Engineer: The target is a bacterial ribonucleoside-triphosphate reductase activating protein.

Target sequence: MQDDPLINVARTLPRSAVNGPGERFVVWVQGCSLRCPGCWNPDTWSVKPRRPVRASALAQEILGASGIEGVTLTGGEPFEQASALVHLVTPLRQAGLSVMAFTGFRLDELGDERRRALLSLCDVVVAGRYVRALRAELGWRGSSNQRVHFLTDRYTPAAVPDAPECEVYIEPDGSLTMTGFPITWHTR

Starting minibinder: RLKAKRLIIFKKKGTIILKVEVENDDGNIKTVYIVVPNGDFSSSTIKDLEEFVDEIKEAIEKLQ

Analyst: All structures and effects on binding here are computed, not measured.

Engineer: The first mutant is A4P. A4, on the binder's first strand, only grazes the target's I170. What happens?

Analyst: It is predicted to be beneficial and becomes the best design so far. P4 rests against I170, although the binder's E21 loses its salt bridge to the target's R15. The proline ring probably offers I170 more nonpolar surface than alanine does.

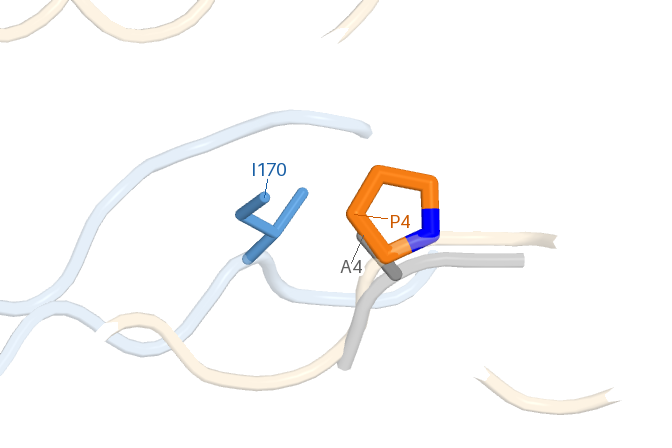
A4P beside I170, with the old side chain in gray, the new one in orange and target residues in blue. Only one of the repeated predictions is pictured each time, with dashes for its possible hydrogen bonds; the text goes by what most predictions agree on, which may be fewer bonds.

Engineer: With P4 kept, what about I9M? I9 pairs its backbone with the target's C166 and leans against C166 and I183.

Analyst: That is a far poorer predicted binder, with no reliable placement on the target. Isoleucine's branched side chain favors a strand, so flexible methionine may support the pairing less well.

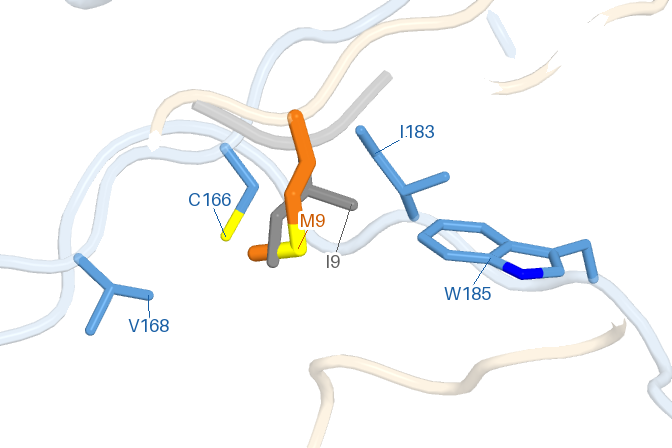
I9M with the target's C166, V168, I183 and W185.

Engineer: Next is V36A/N38E, in the binder's third strand and the following loop. Both old residues just brush the target's W185.

Analyst: The pair ranks higher and is carried forward. Neither new side chain holds a consistent contact, but the binder's G39 gains a backbone hydrogen bond to the target's T187. The loop may settle differently, though neither substitution can be credited alone.

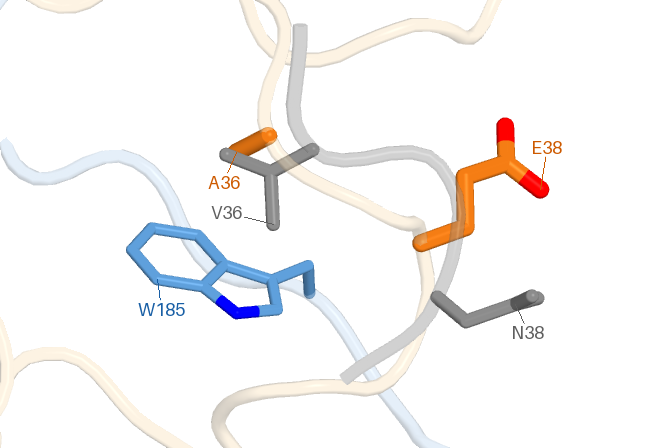
V36A/N38E near the target's W185.

Engineer: And R6D/E21S? Binder R6 forms salt bridges with the target's E23 and E167, lies against E167 and Y169, and hydrogen-bonds to Y169, though it is near the positive R15. Binder E21, on the second strand, sits near the like-charged E23.

Analyst: The calculation strongly disfavors it and finds no convincing complex. Aspartate would face the acidic residues that arginine complements, which could outweigh any repulsion relieved by S21. The two effects aren't separated.

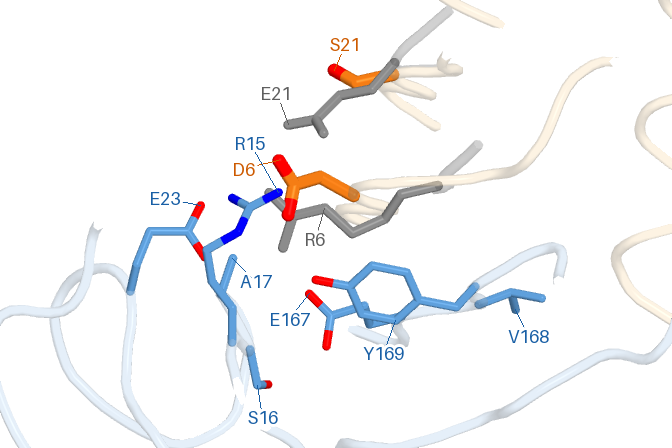
R6D/E21S overlaid on the earlier pose, with target residues including R15, E23, E167 and Y169.

Engineer: How about L7M/D40M? L7 pairs its backbone with the target's V168, while D40, in the binder's loop, hardly reaches W185 and T187.

Analyst: It is predicted to diminish binding, so it is dropped. M7 keeps the pairing and adds side-chain contact with V168, while M40 finds no lasting partner. Binder S43 gains a backbone hydrogen bond to W185 and I46 meets the target's M178, but G39 loses T187 and binder K57 leaves I170. Those losses may outweigh the gains.

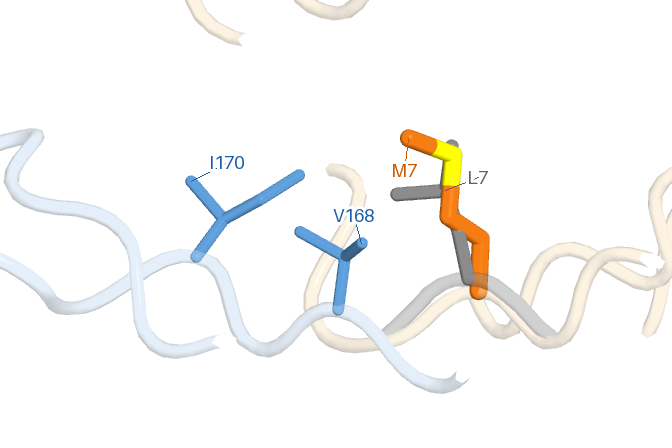
L7M with the target's V168 and I170.

Engineer: What does K11P do? K11, on the binder's first strand, makes a salt bridge with the target's E137.

Analyst: It ranks far lower, and the binding arrangement becomes uncertain. Proline removes the positive charge and the backbone NH, and it can distort a strand. Any of these could matter, and its benefit at position 4 evidently doesn't transfer here.

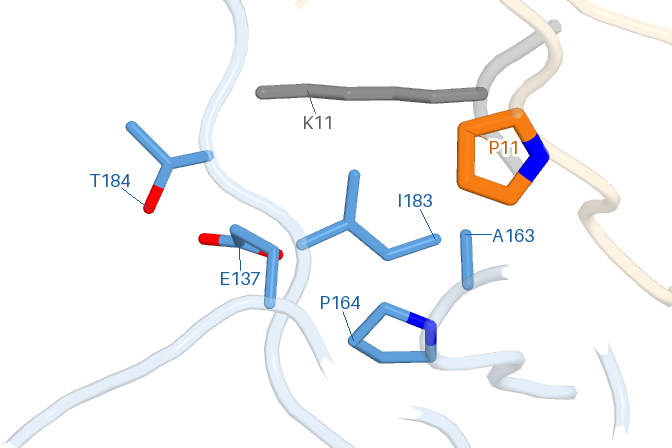
K11P with target residues including E137, I183 and T184.

Engineer: Take L7K/I8M. L7 has that backbone pairing with V168, and I8 lightly touches the target's A17, V18, C166 and E167.

Analyst: This is predicted to be strongly deleterious, leaving no trustworthy view of the contacts. Lysine would bring a charge beside nonpolar V168, and methionine gives up a strand-favoring branched residue. Either could be responsible.

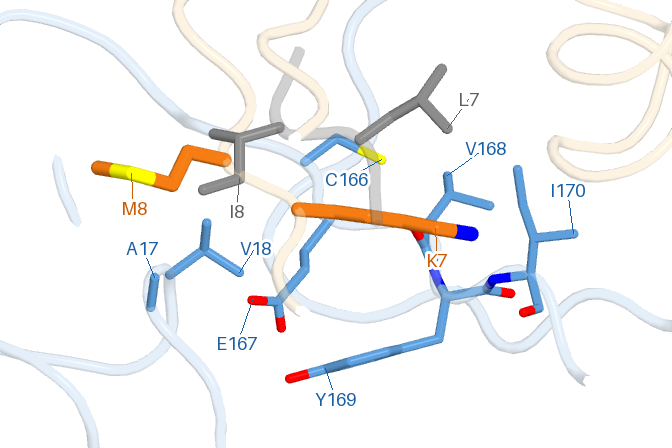
L7K/I8M overlaid on the earlier pose, with target residues including V18, C166, E167 and V168.

Engineer: What about L7Y/E50Q? Besides L7 opposite V168, it changes E50, which lies against the target's L176 from the binder's helix.

Analyst: Predicted binding falls sharply, and the binder has no well-defined position. Tyrosine may be too bulky beside V168, although E50Q could contribute. Methionine, lysine and tyrosine at position 7 all appear in lower-ranked mutants, but always with another substitution.

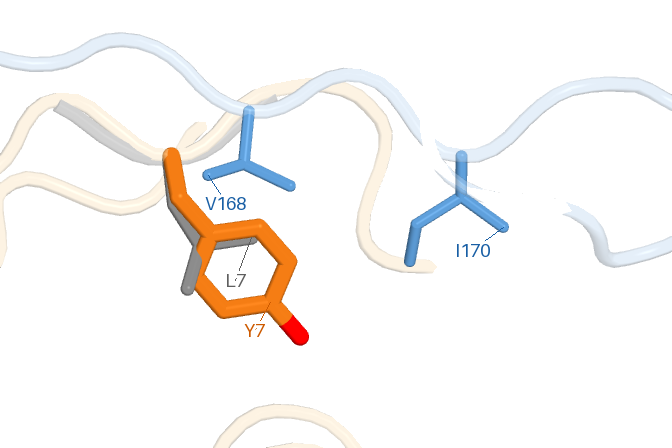
L7Y with the target's V168 and I170.

Engineer: Now K5R/R6W. K5 pairs its backbone with the target's I170, and R6 engages E23, E167 and Y169.

Analyst: It is heavily disfavored, with no dependable bound structure. K5R preserves the charge, whereas tryptophan cannot replace arginine's salt bridges. That makes R6W the likelier cause, though it isn't isolated.

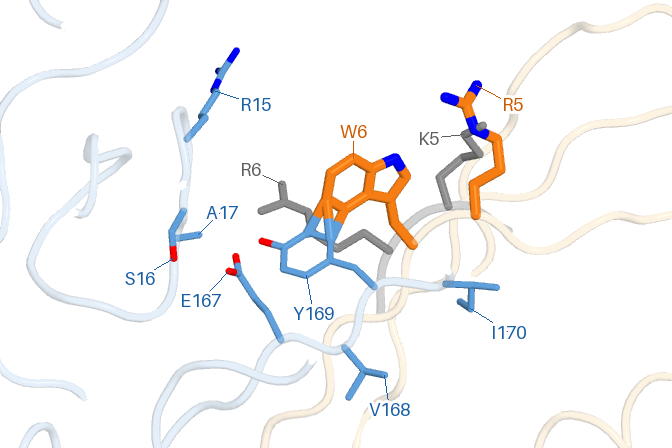
K5R/R6W with target residues including R15, E167, Y169 and I170.

Engineer: And I8F alone? I8 has only those light contacts with A17, V18, C166 and E167.

Analyst: The mutant ranks much lower and cannot be placed with confidence. Light contact need not mean spare room, and the site may require isoleucine's compact, branched shape. That would also fit the result for L7K/I8M.

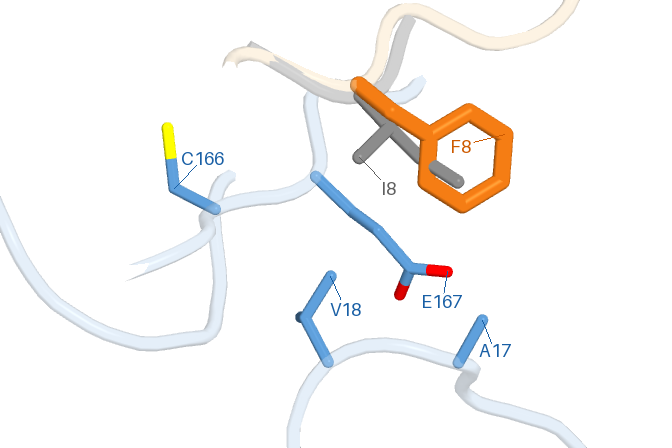
I8F with the target's A17, V18, C166 and E167.

Engineer: Next comes F10M/F41L. Binder F10 lies against the target's E165, and F41, in the binder's loop, against W185.

Analyst: This is a much poorer predicted binder, and its docking is unresolved. Both substitutions remove an aromatic ring, so the loss of broad, flat contact surfaces is a plausible cause. Which ring matters more is unclear.

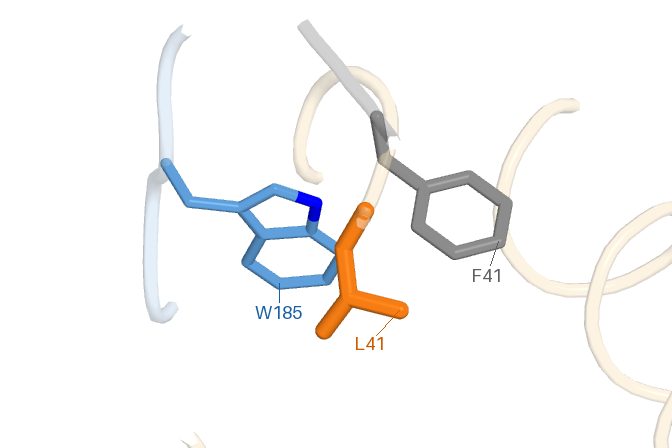
F41L overlaid on the earlier pose, beside the target's W185.

Engineer: What of R6L/F41Y? Again, R6 meets E23, E167 and Y169, and F41 meets W185.

Analyst: The calculation puts it far below the best design so far, without a credible complex. Leucine, like aspartate and tryptophan, cannot supply a positive charge to the acidic patch. Tyrosine keeps the ring at position 41, but its added hydroxyl may also carry a cost.

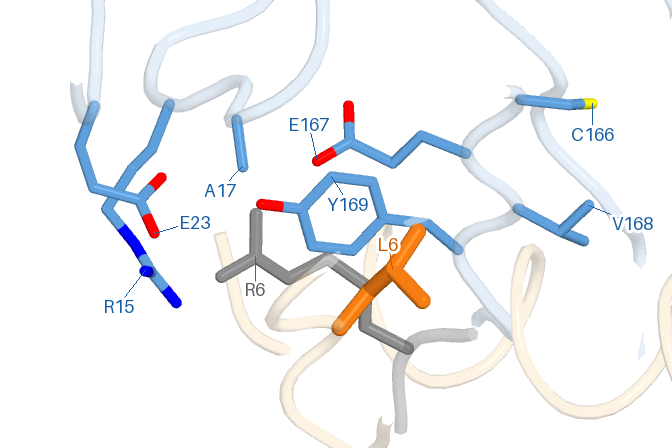
R6L overlaid on the earlier pose, with target residues including E23, E167 and Y169.

Engineer: How does F10W/E50R fare? F10 contacts the target's E165, and E50 contacts L176.

Analyst: It is predicted to boost binding greatly and becomes the best design so far. W10 stays against E165, while R50 keeps L176 and adds a hydrogen bond to the backbone of the target's G174. Binder E38 now touches W185 and hydrogen-bonds to the H186 backbone, and the D40 backbone bonds to the target's R188. The P4 contact with I170, the G39 bond to T187 and the F41 contact with W185 disappear. The larger ring, arginine's reach to a backbone carbonyl and the rearranged loop contacts could all contribute, so neither substitution gets sole credit.

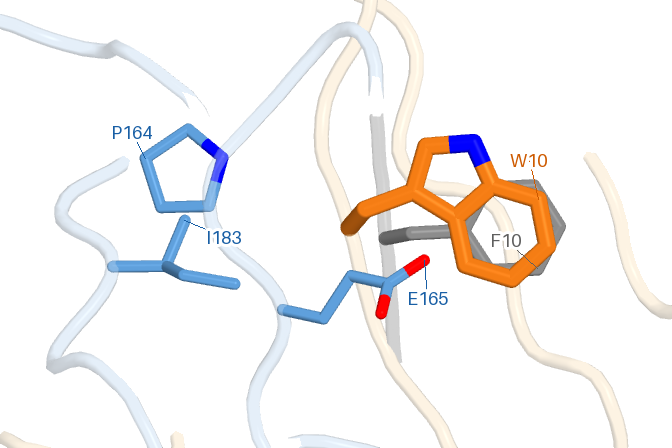
F10W with the target's P164, E165 and I183.

Engineer: From that design, what about I9K/T45E? I9 pairs with C166 and now touches W185. T45, in the binder's loop, rests against the target's C166 and M178.

Analyst: It is predicted to be severely deleterious, with no clear binding mode. Both substitutions put charges against largely nonpolar surfaces. Lysine, like methionine earlier, also lacks isoleucine's branching at position 9.

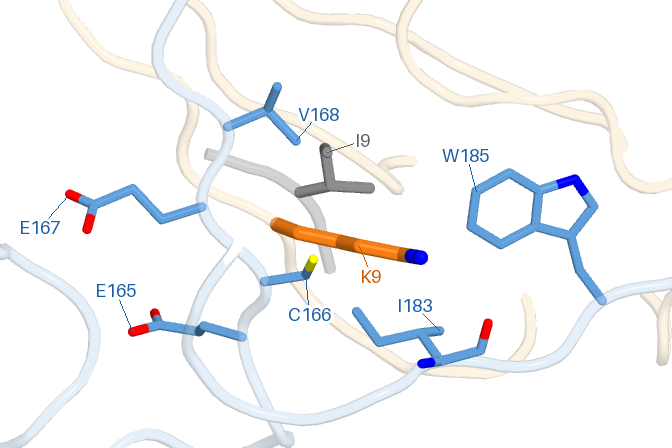
I9K overlaid on the earlier pose, with target residues including C166, V168, I183 and W185.

Engineer: And E55D? E55, on the binder's helix, makes only glancing contact with the target's R188.

Analyst: It ranks far lower. D55 has no persistent target contact. Binder I9 and S44 lose W185, and D40 loses its bond to R188, while P4 regains I170 and F41 regains W185. Aspartate suits helices less well and might shift the binder, but the local contacts don't explain so large a drop.

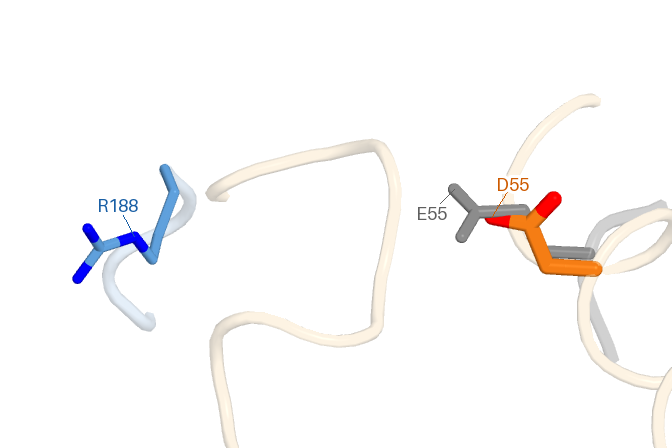
E55D near the target's R188.

Engineer: Which design is best overall?

Analyst: The one carrying A4P/F10W/V36A/N38E/E50R. It ranks far above the start, and its predicted interface is confident.

Final sequence: RLKPKRLIIWKKKGTIILKVEVENDDGNIKTVYIVAPEGDFSSSTIKDLREFVDEIKEAIEKLQ

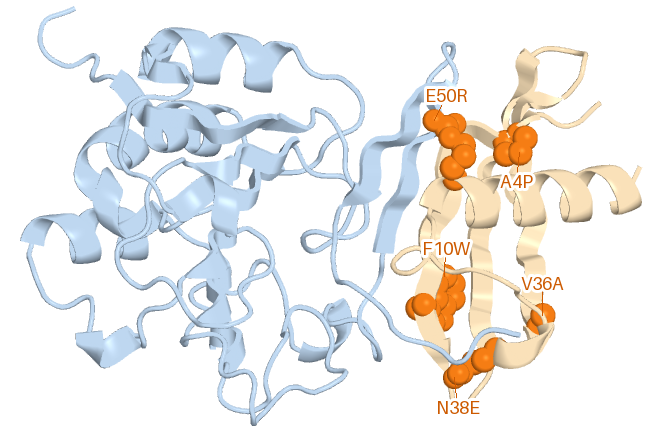
The final complex, with the target in pale blue, the binder in pale orange and side chains that differ from the start as orange spheres.

Engineer: What does this target want from a binder?

Analyst: The predictions favor a strand whose backbone pairs through binder K5, L7 and I9 with target I170, V168 and C166. Along it, they favor arginine at 6 for E23, E167 and Y169, leucine at 7, isoleucine at 8 and 9, an aromatic ring at 10 against E165, and lysine at 11 for E137.

On the binder's helix, nonpolar L49 and V53 cover the target's V168, I170, L176 and M178, while R50 reaches the G174 backbone. Binder I16, E38, S44 and F52 join I9 around the target's W185, and the binder's loop hydrogen-bonds along W185 to R188.

The calculations argue against losing the positive charge at 6, adding charges at 7, 9 or 45, or placing phenylalanine at 8, methionine at 9, proline at 11 or aspartate at 55. The warnings about 6, 7 and 45, and about charge at 9, are less certain because they rest on paired substitutions.